Client: What is the target, and where does the binder sit?

Consultant: It is a DUF3841 domain-containing protein from Bacillota, possibly just one domain of it. The site combines aromatic side chains on helices with acidic loops. Every structure and binding effect here is a prediction from modelled interfaces, not a measurement.

Client: The target sequence is: MGSNRSGSEQSGNEKNRNEKVTLWTRQPVSSLEQIKKDGVYRTKKQYIEEYFEDIAPYFLNLYSWFTEQASKIVPKPDGVEFPVWCSISEEYMLRPIEGTVVYVLEVKENEIVYFDSFKWDLVLNHLYIPKDEEDLKQYQEELEQKGFKDSFSFIEGKYAAAYPWERKRVMDSWVRIFEIDEWHPMKVQANIWEIREEQIREVIPYQP

The starting nanobody is: EVQLVESGGGLVQAGGSLRLSCVASGIIIEYRPIAWYRQPPGNERDWVATIFRGLTSYADSVKGRFTVSRDNAKNTLYLQMNSLEPEDTATYYCWDIMRDIWGQGTLVTVSS

Backbone model:
């Protein structure tokens, strides 16, 4: 649900580029200093590398893919390389943990790219995103007939070169993350390109 | 509901081996990046290892001694700990990185 928010609210079906919605995002505590110094926080490659260590290249590639696709919907500022992802409800926000804070933000709705985070989990696993349950069943049958468990092998490894049409079909399906079938706050997340100081309404600290 | 439950901790002498398990419910563990962390008594949690699909990563302090693996049929992650040292004494946790879900932990004590 992209239009109903705590605080001030207007209907999302009658979008106004100046309408604001409330978002929640957990970020490193060091982001506070960056905002004070620069007036803005952006996700750095370094944060992703520190978070994932040796497996970071896998995630960097997919996060870059997400950034490229989402920028076609809402243009990103020059120099932004990675997303800032937010919850659309307080109930389903990530809670503060040691070394982090949660920002409560008011953001103009025309700056947001909404996506289905459950479909994003499929992208993270190099899996096909079906149009519906029937498409899923048909796709699974096709994979079984070809002798594959899932579509992961078409993206990574030796089969990527051998099955270029299957690879293309899988990757083409990934833009469906931006097709929201159900506006449930557990499924829908919001992408923004940066956190600007004027957007911050509250900073929720970690309390052990 | 997603739950991670560690087991297999106990008392072991230095130089010994121990295998920890992390059993998942409510998720398919193969599809989640899962990390092992440990918390030595009176200290902060330290990263140990991460596994996602066929990708693994290890902290320098455990490379060559610890191996993370997964049994998809049992929806279970393992941490095989060999050549244990007293400094490996800690409570060991598994952590679903993307959903921020921690297990309850299992205590490993390595005696000299």
């Amino acid at each position: 649900m992209g239009s109903n928010r705590s605080g001030s609210e207007q209907s999302g079906n009658e979008k106004n580029r100046n309408e604001k919605v409330t978002l929640w995002t957990r970020q490193p505590v060091s982001s506070l200093e960056q905002i004070k110094k620069d007036g803005v926080y952006r996700t750095k490659k370094q944060y992703i590398e520190e978070y994932f260590e040796d497996i970071a290249p896998y995630f960097l590639n997919l996060y870059s893919w997400f950034t490229e696709q989402a920028s076609k919907i809402v243009p990103k500022p020059d120099g932004v390389e990675f997303p800032v992802w937010c919850s659309i409800s307080e109930e389903y926000m990530l809670r503060p943990i040691e070394g982090t804070v949660v920002y409560v933000l008011e953001v103009k709705e025309n700056e947001i790219v909404y996506f289905d985070s459950f479909k994003w989990d499929l992208v993270l696993n190099h899996l096909y995103i079906p149009k519906d349950e029937e498409d899923l069943k048909q796709y699974q049958e096709e994979l079984e007939q070809k002798g594959f468990k899932d579509s992961f092998s078409f993206i990574e490894g030796k089969y990527a070169a051998a099955y270029p049409w299957e690879r293309k079909r899988v990757m083409d399906s990934w833009v469906r993350i931006f097709e929201i079938d159900e506006w449930h706050p557990m499924k829908v997340q919001a992408n923004i390109w940066e956190i600007r100081e004027e957007q911050i309404r509250e900073v929720i600290p970690y309390q052990p | 509901e997603v739950q991670l439950v560690e087991s297999g901790g106990g008392l072991v002498q230095a130089g010994g081996s121990l295998r920890l398990s992390c059993v998942a419910s409510g998720i398919i563990i193969e599809y989640r990046p899962i990390a092992w962390y440990r918390q030595p008594p009176g200290n902060e949690r330290d990263w140990v290892a991460t596994i996602f699909r066929g990708l693994t990563s290890y902290a320098d302090s455990v490379k060559g001694r610890f191996t993370v693996s997964r049994d998809n049929a049992k929806n279970t992650l393992y941490l095989q700990m060999n050549s244990l040292e007293p400094e490996d004494t800690a409570t060991y946790y598994c952590w679903d990185i993307m959903r921020d879900i921690w297990g309850q932990g299992t205590l490993v004590t390595v005696s000299s």

Both are numbered sequentially, with no antibody scheme. Do F52M and S57R give the target a stronger partner than this parent?

Consultant: No, a far weaker one is predicted. In the parent's CDR2, F52 lies against target Y58, F59 and N125, and S57 hydrogen-bonds to target D54. The candidate has no reliable placement, so neither edit can be singled out.

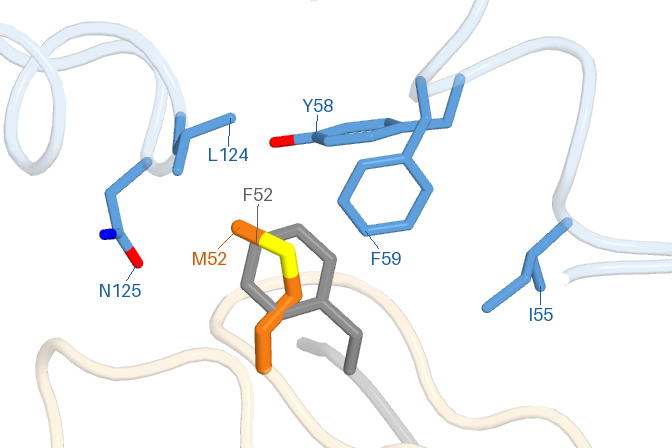
F52M near target Y58, F59 and N125, with the old side chain gray, the new one orange and target residues blue. Only one of the repeated predictions is pictured each time, with dashes for its possible hydrogen bonds; a bond that most other predictions lack is treated as absent in the text.

Client: Do S57R and W95L improve binding?

Consultant: No, they make predicted binding worse. R57 replaces serine's hydrogen bonds with salt bridges to target E53 and D54, but in CDR3, L95 loses tryptophan's contact with target Y51. Binder R53 also loses its salt bridge to target D150. The gains apparently fail to cover the losses.

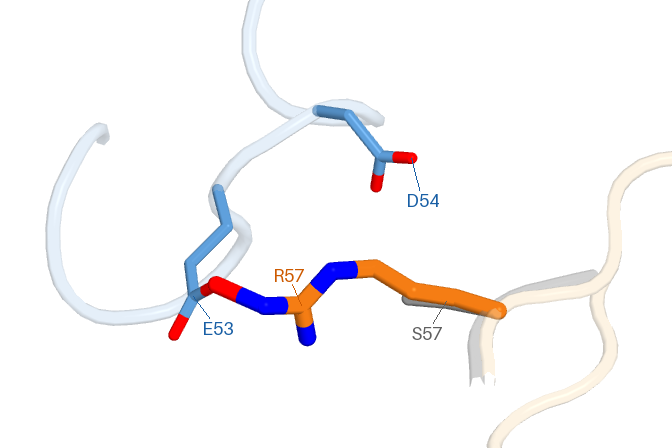
S57R beside target E53 and D54, with the old binder laid onto the new pose.

Client: Does the F52I, R99L candidate bind less or more avidly than the parent?

Consultant: Far less avidly, by prediction. It gives up both the aromatic ring at binder 52 and the salt bridge from CDR3's R99 to target D121. No convincing complex emerges to show which matters.

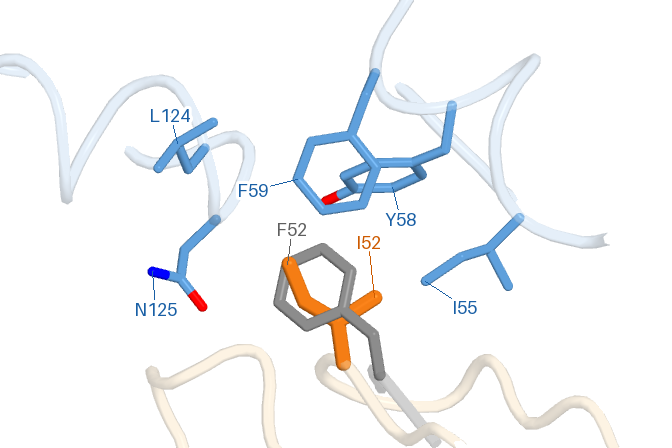
F52I near target Y58, F59 and N125.

Client: Would S57G be a stronger or a weaker candidate?

Consultant: Stronger, the model suggests. Glycine gives up serine's hydrogen bonds and only grazes target D54, but binder W47 now rests against D54, and the backbone of binder Y58 hydrogen-bonds to it. Removing the side chain may let these neighbours settle closer. This becomes the parent.

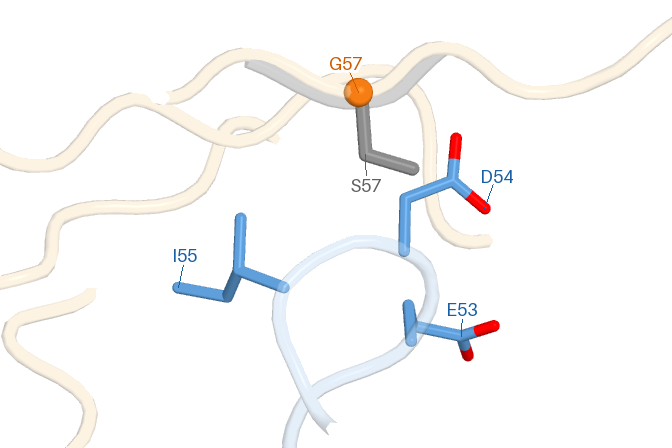
S57G beside target E53, D54 and I55.

Client: Do M98F and D100G give the target a stronger partner?

Consultant: Yes, a stronger one is predicted. In CDR3, F98 keeps methionine's contacts with target F52 and L124 and adds F59, plausibly because a ring suits that aromatic cluster. G100 loses the salt bridge to target R26, while binder R99 trades its bridge to target D121 for a backbone hydrogen bond to R26. The edits share the credit and both carry forward.

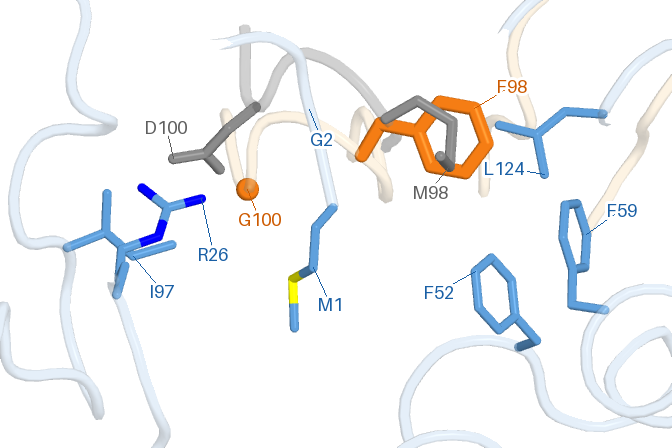
M98F and D100G with target R26, F52, F59 and L124.

Client: Does L55W improve binding?

Consultant: No, predicted binding is worse. This CDR2 leucine touches target Y58; tryptophan also reaches I55 and P57 and hydrogen-bonds to E156. However, binder P33 loses contact with target F52. The bulk may disturb the neighbouring fit, though the contacts don't settle it.

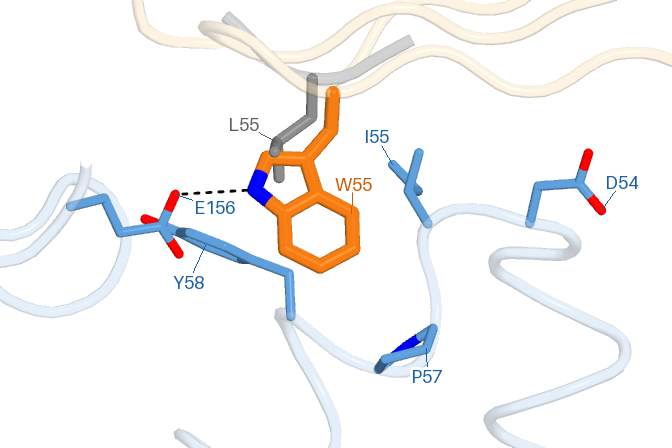
L55W among target I55, P57, Y58 and E156.

Client: With Y31I and R99Y, is binding less or more avid?

Consultant: Far less avid, as computed. CDR1 position 31 keeps its backbone hydrogen bond and packing with target N125, and position 99 keeps its backbone bond to target R26. Binder P33 loses target F52, and binder R53 loses its bond to N125's backbone, but that hardly explains so large a drop.

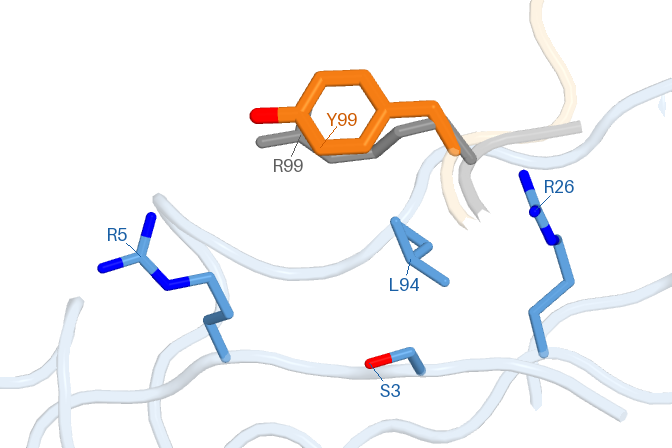
R99Y near target R26 and L94.

Client: Would P33R with R99A be stronger or weaker?

Consultant: Much weaker, the model suggests, with no dependable pose. CDR1's P33 nestles against target F52 and F59, where a long, charged arginine probably fits poorly. Alanine could in principle keep position 99's backbone bond, but the edits aren't separated.

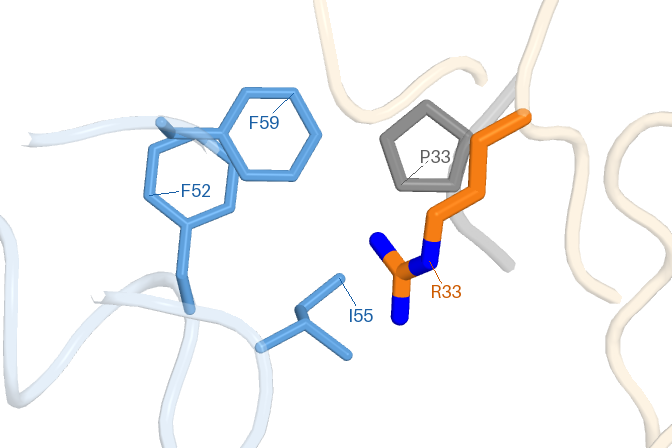
P33R near target F52, I55 and F59.

Client: Do F52R and L55Q give the target a stronger partner?

Consultant: No, a far weaker one is predicted, and its position is uncertain. Both edits put polar groups where hydrophobic side chains meet target Y58, which plausibly spoils the packing.

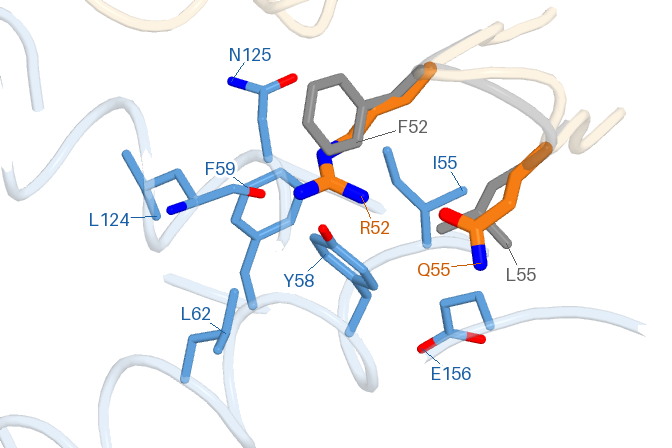
F52R and L55Q near target Y58 and F59, with the candidate laid onto the parent's pose.

Client: Do R53S and F98Y improve binding?

Consultant: No, predicted binding is far worse, without a trustworthy pose. CDR2's R53 hydrogen-bonds to target N125, pairs with D150 and leans on F152; serine is too short to span them. Y98 meanwhile brings a hydroxyl to the aromatic cluster. This candidate alone can't apportion the loss.

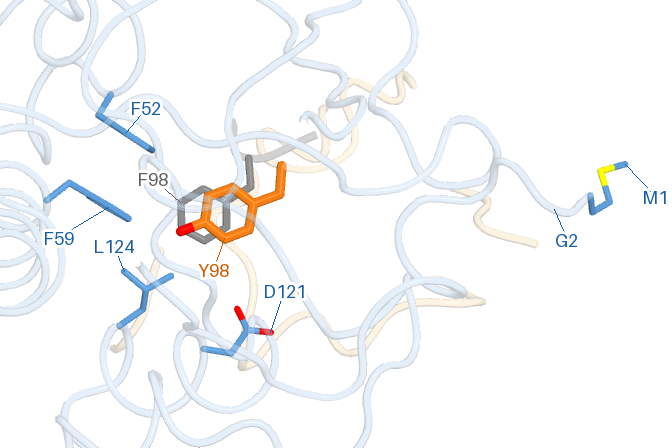
F98Y near target F52, F59 and L124.

Client: Does the G54Q, R99L candidate bind less or more avidly?

Consultant: More avidly, by prediction. CDR2's G54 has no steady contact, whereas glutamine reaches target F152. L99 keeps the backbone bond to target R26 and removes a positive charge near that arginine. Either edit could help, and both join the parent.

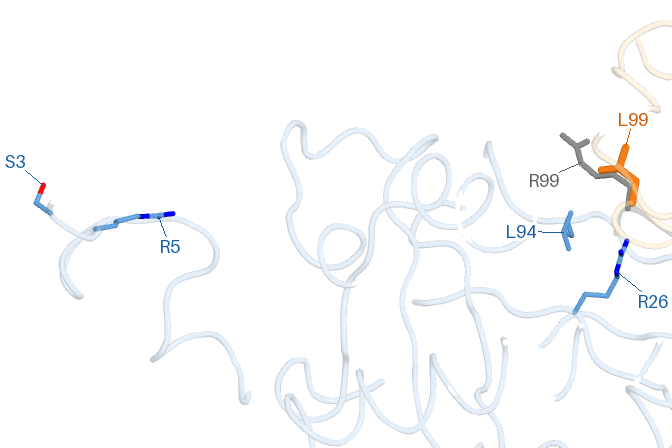
R99L near target R26 and L94.

Client: Would Y58L in the binder be stronger or weaker?

Consultant: Neither; it seems about equivalent in the model. This CDR2 position bonds to target D54 through its backbone, which leucine does too. The parent keeps tyrosine.

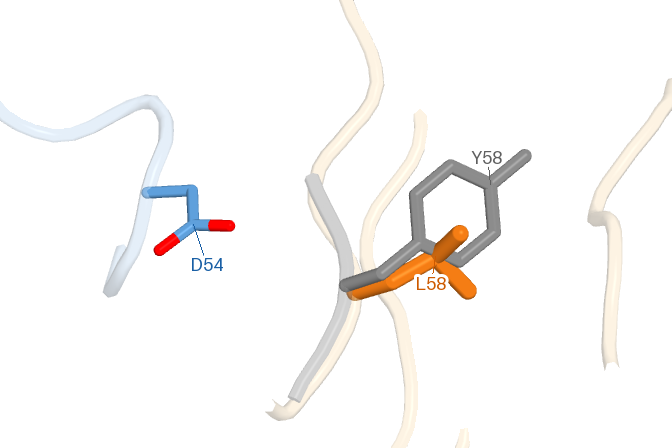
Binder Y58L beside target D54.

Client: Do R53I and G100N give the target a stronger partner?

Consultant: No, a far weaker one is expected, and no clear pose forms. Isoleucine cannot supply arginine's bonds to target N125 and D150. Asparagine also adds bulk where glycine just brushes target R26 and I97, so either may contribute.

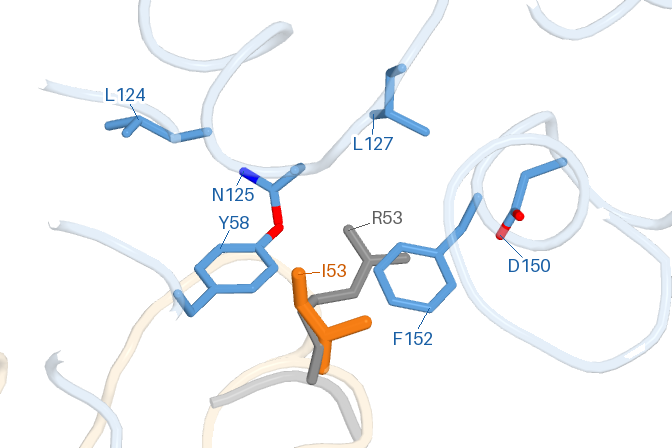
R53I near target N125, D150 and F152.

Client: Do F52Y and T56F improve binding?

Consultant: No, they make predicted binding far worse. Y52 keeps phenylalanine's contacts and adds hydrogen bonds to target L124 and N125, while CDR2 position 56 only skims target I55 before and after. The contacts don't explain the loss, though burying a hydroxyl might cost more than its bonds repay.

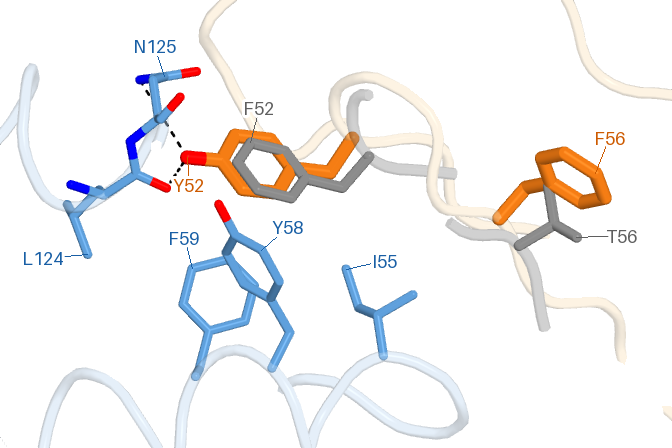
F52Y and T56F near target I55, Y58, F59 and N125.

Client: Does the R53L candidate bind less or more avidly?

Consultant: Far less avidly, as modelled. Leucine touches target Y58 and F152 but loses the N125 hydrogen bonds and the D150 salt bridge. This lone edit suggests that arginine's polar contacts matter, consistent with the serine and isoleucine candidates.

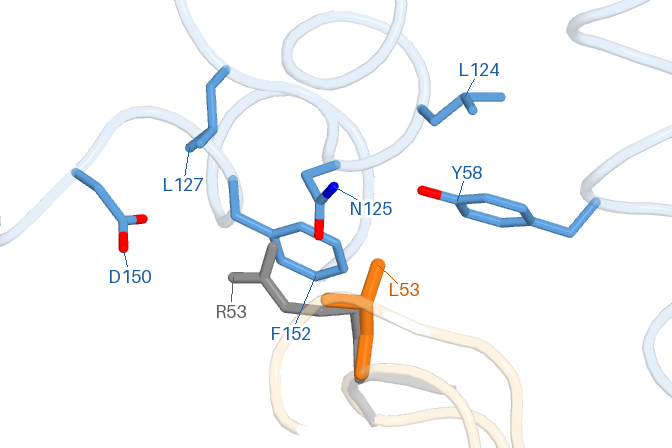
R53L among target Y58, N125, D150 and F152.

Client: Would T50I with F98Y be stronger or weaker?

Consultant: Neither; predicted binding is about the same, so the parent stands. In CDR2, I50 keeps threonine's contact with target I55 and adds target F52. Y98 keeps phenylalanine's contacts. Tyrosine looks tolerable here, which points to R53S in the earlier pairing.

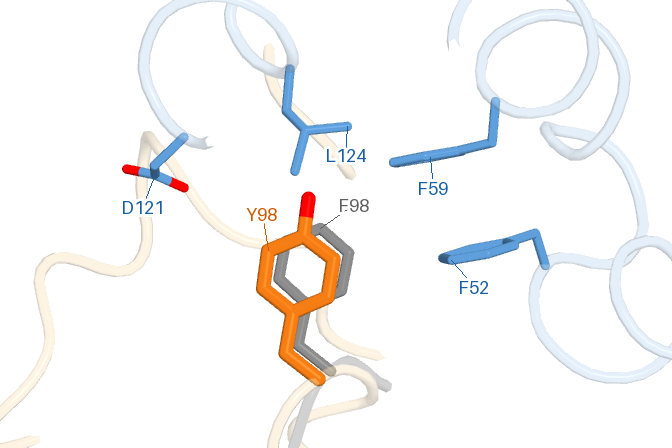
F98Y beside target F52, F59 and L124.

Client: Which design is best overall, and what does this target want?

Consultant: The best carries G54Q, S57G, M98F, R99L and D100G, and is predicted to bind far better than the start: EVQLVESGGGLVQAGGSLRLSCVASGIIIEYRPIAWYRQPPGNERDWVATIFRQLTGYADSVKGRFTVSRDNAKNTLYLQMNSLEPEDTATYYCWDIFLGIWGQGTLVTVSS

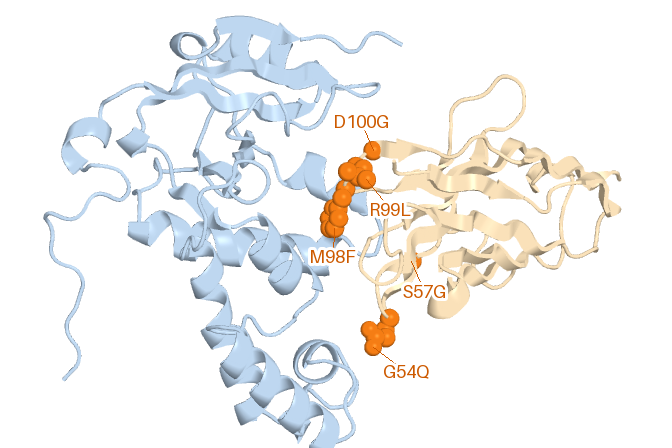
The whole final complex, target pale blue and binder pale orange, with side chains that differ from the start as orange spheres.

Consultant: The predictions favor a hydrophobic centre on target F52, Y58 and F59, supplied by the binder's compact P33, phenylalanine at 52, leucine at 55 and an aromatic ring at 98. Beside it, they favor arginine at 53 for target N125 and D150; binder E30 also pairs with target K149 in the best design.

Glycine suits 57, while binder 58 and 99 make their contacts through the backbone. Q54 with L99, and F98 with G100, are supported only as pairs.

Avoid replacing R53 or putting tryptophan at 55. Be wary of changing binder F52, since every candidate that does so fares far worse in the model, though each has a second edit. Extra contacts alone do not ensure better predicted binding.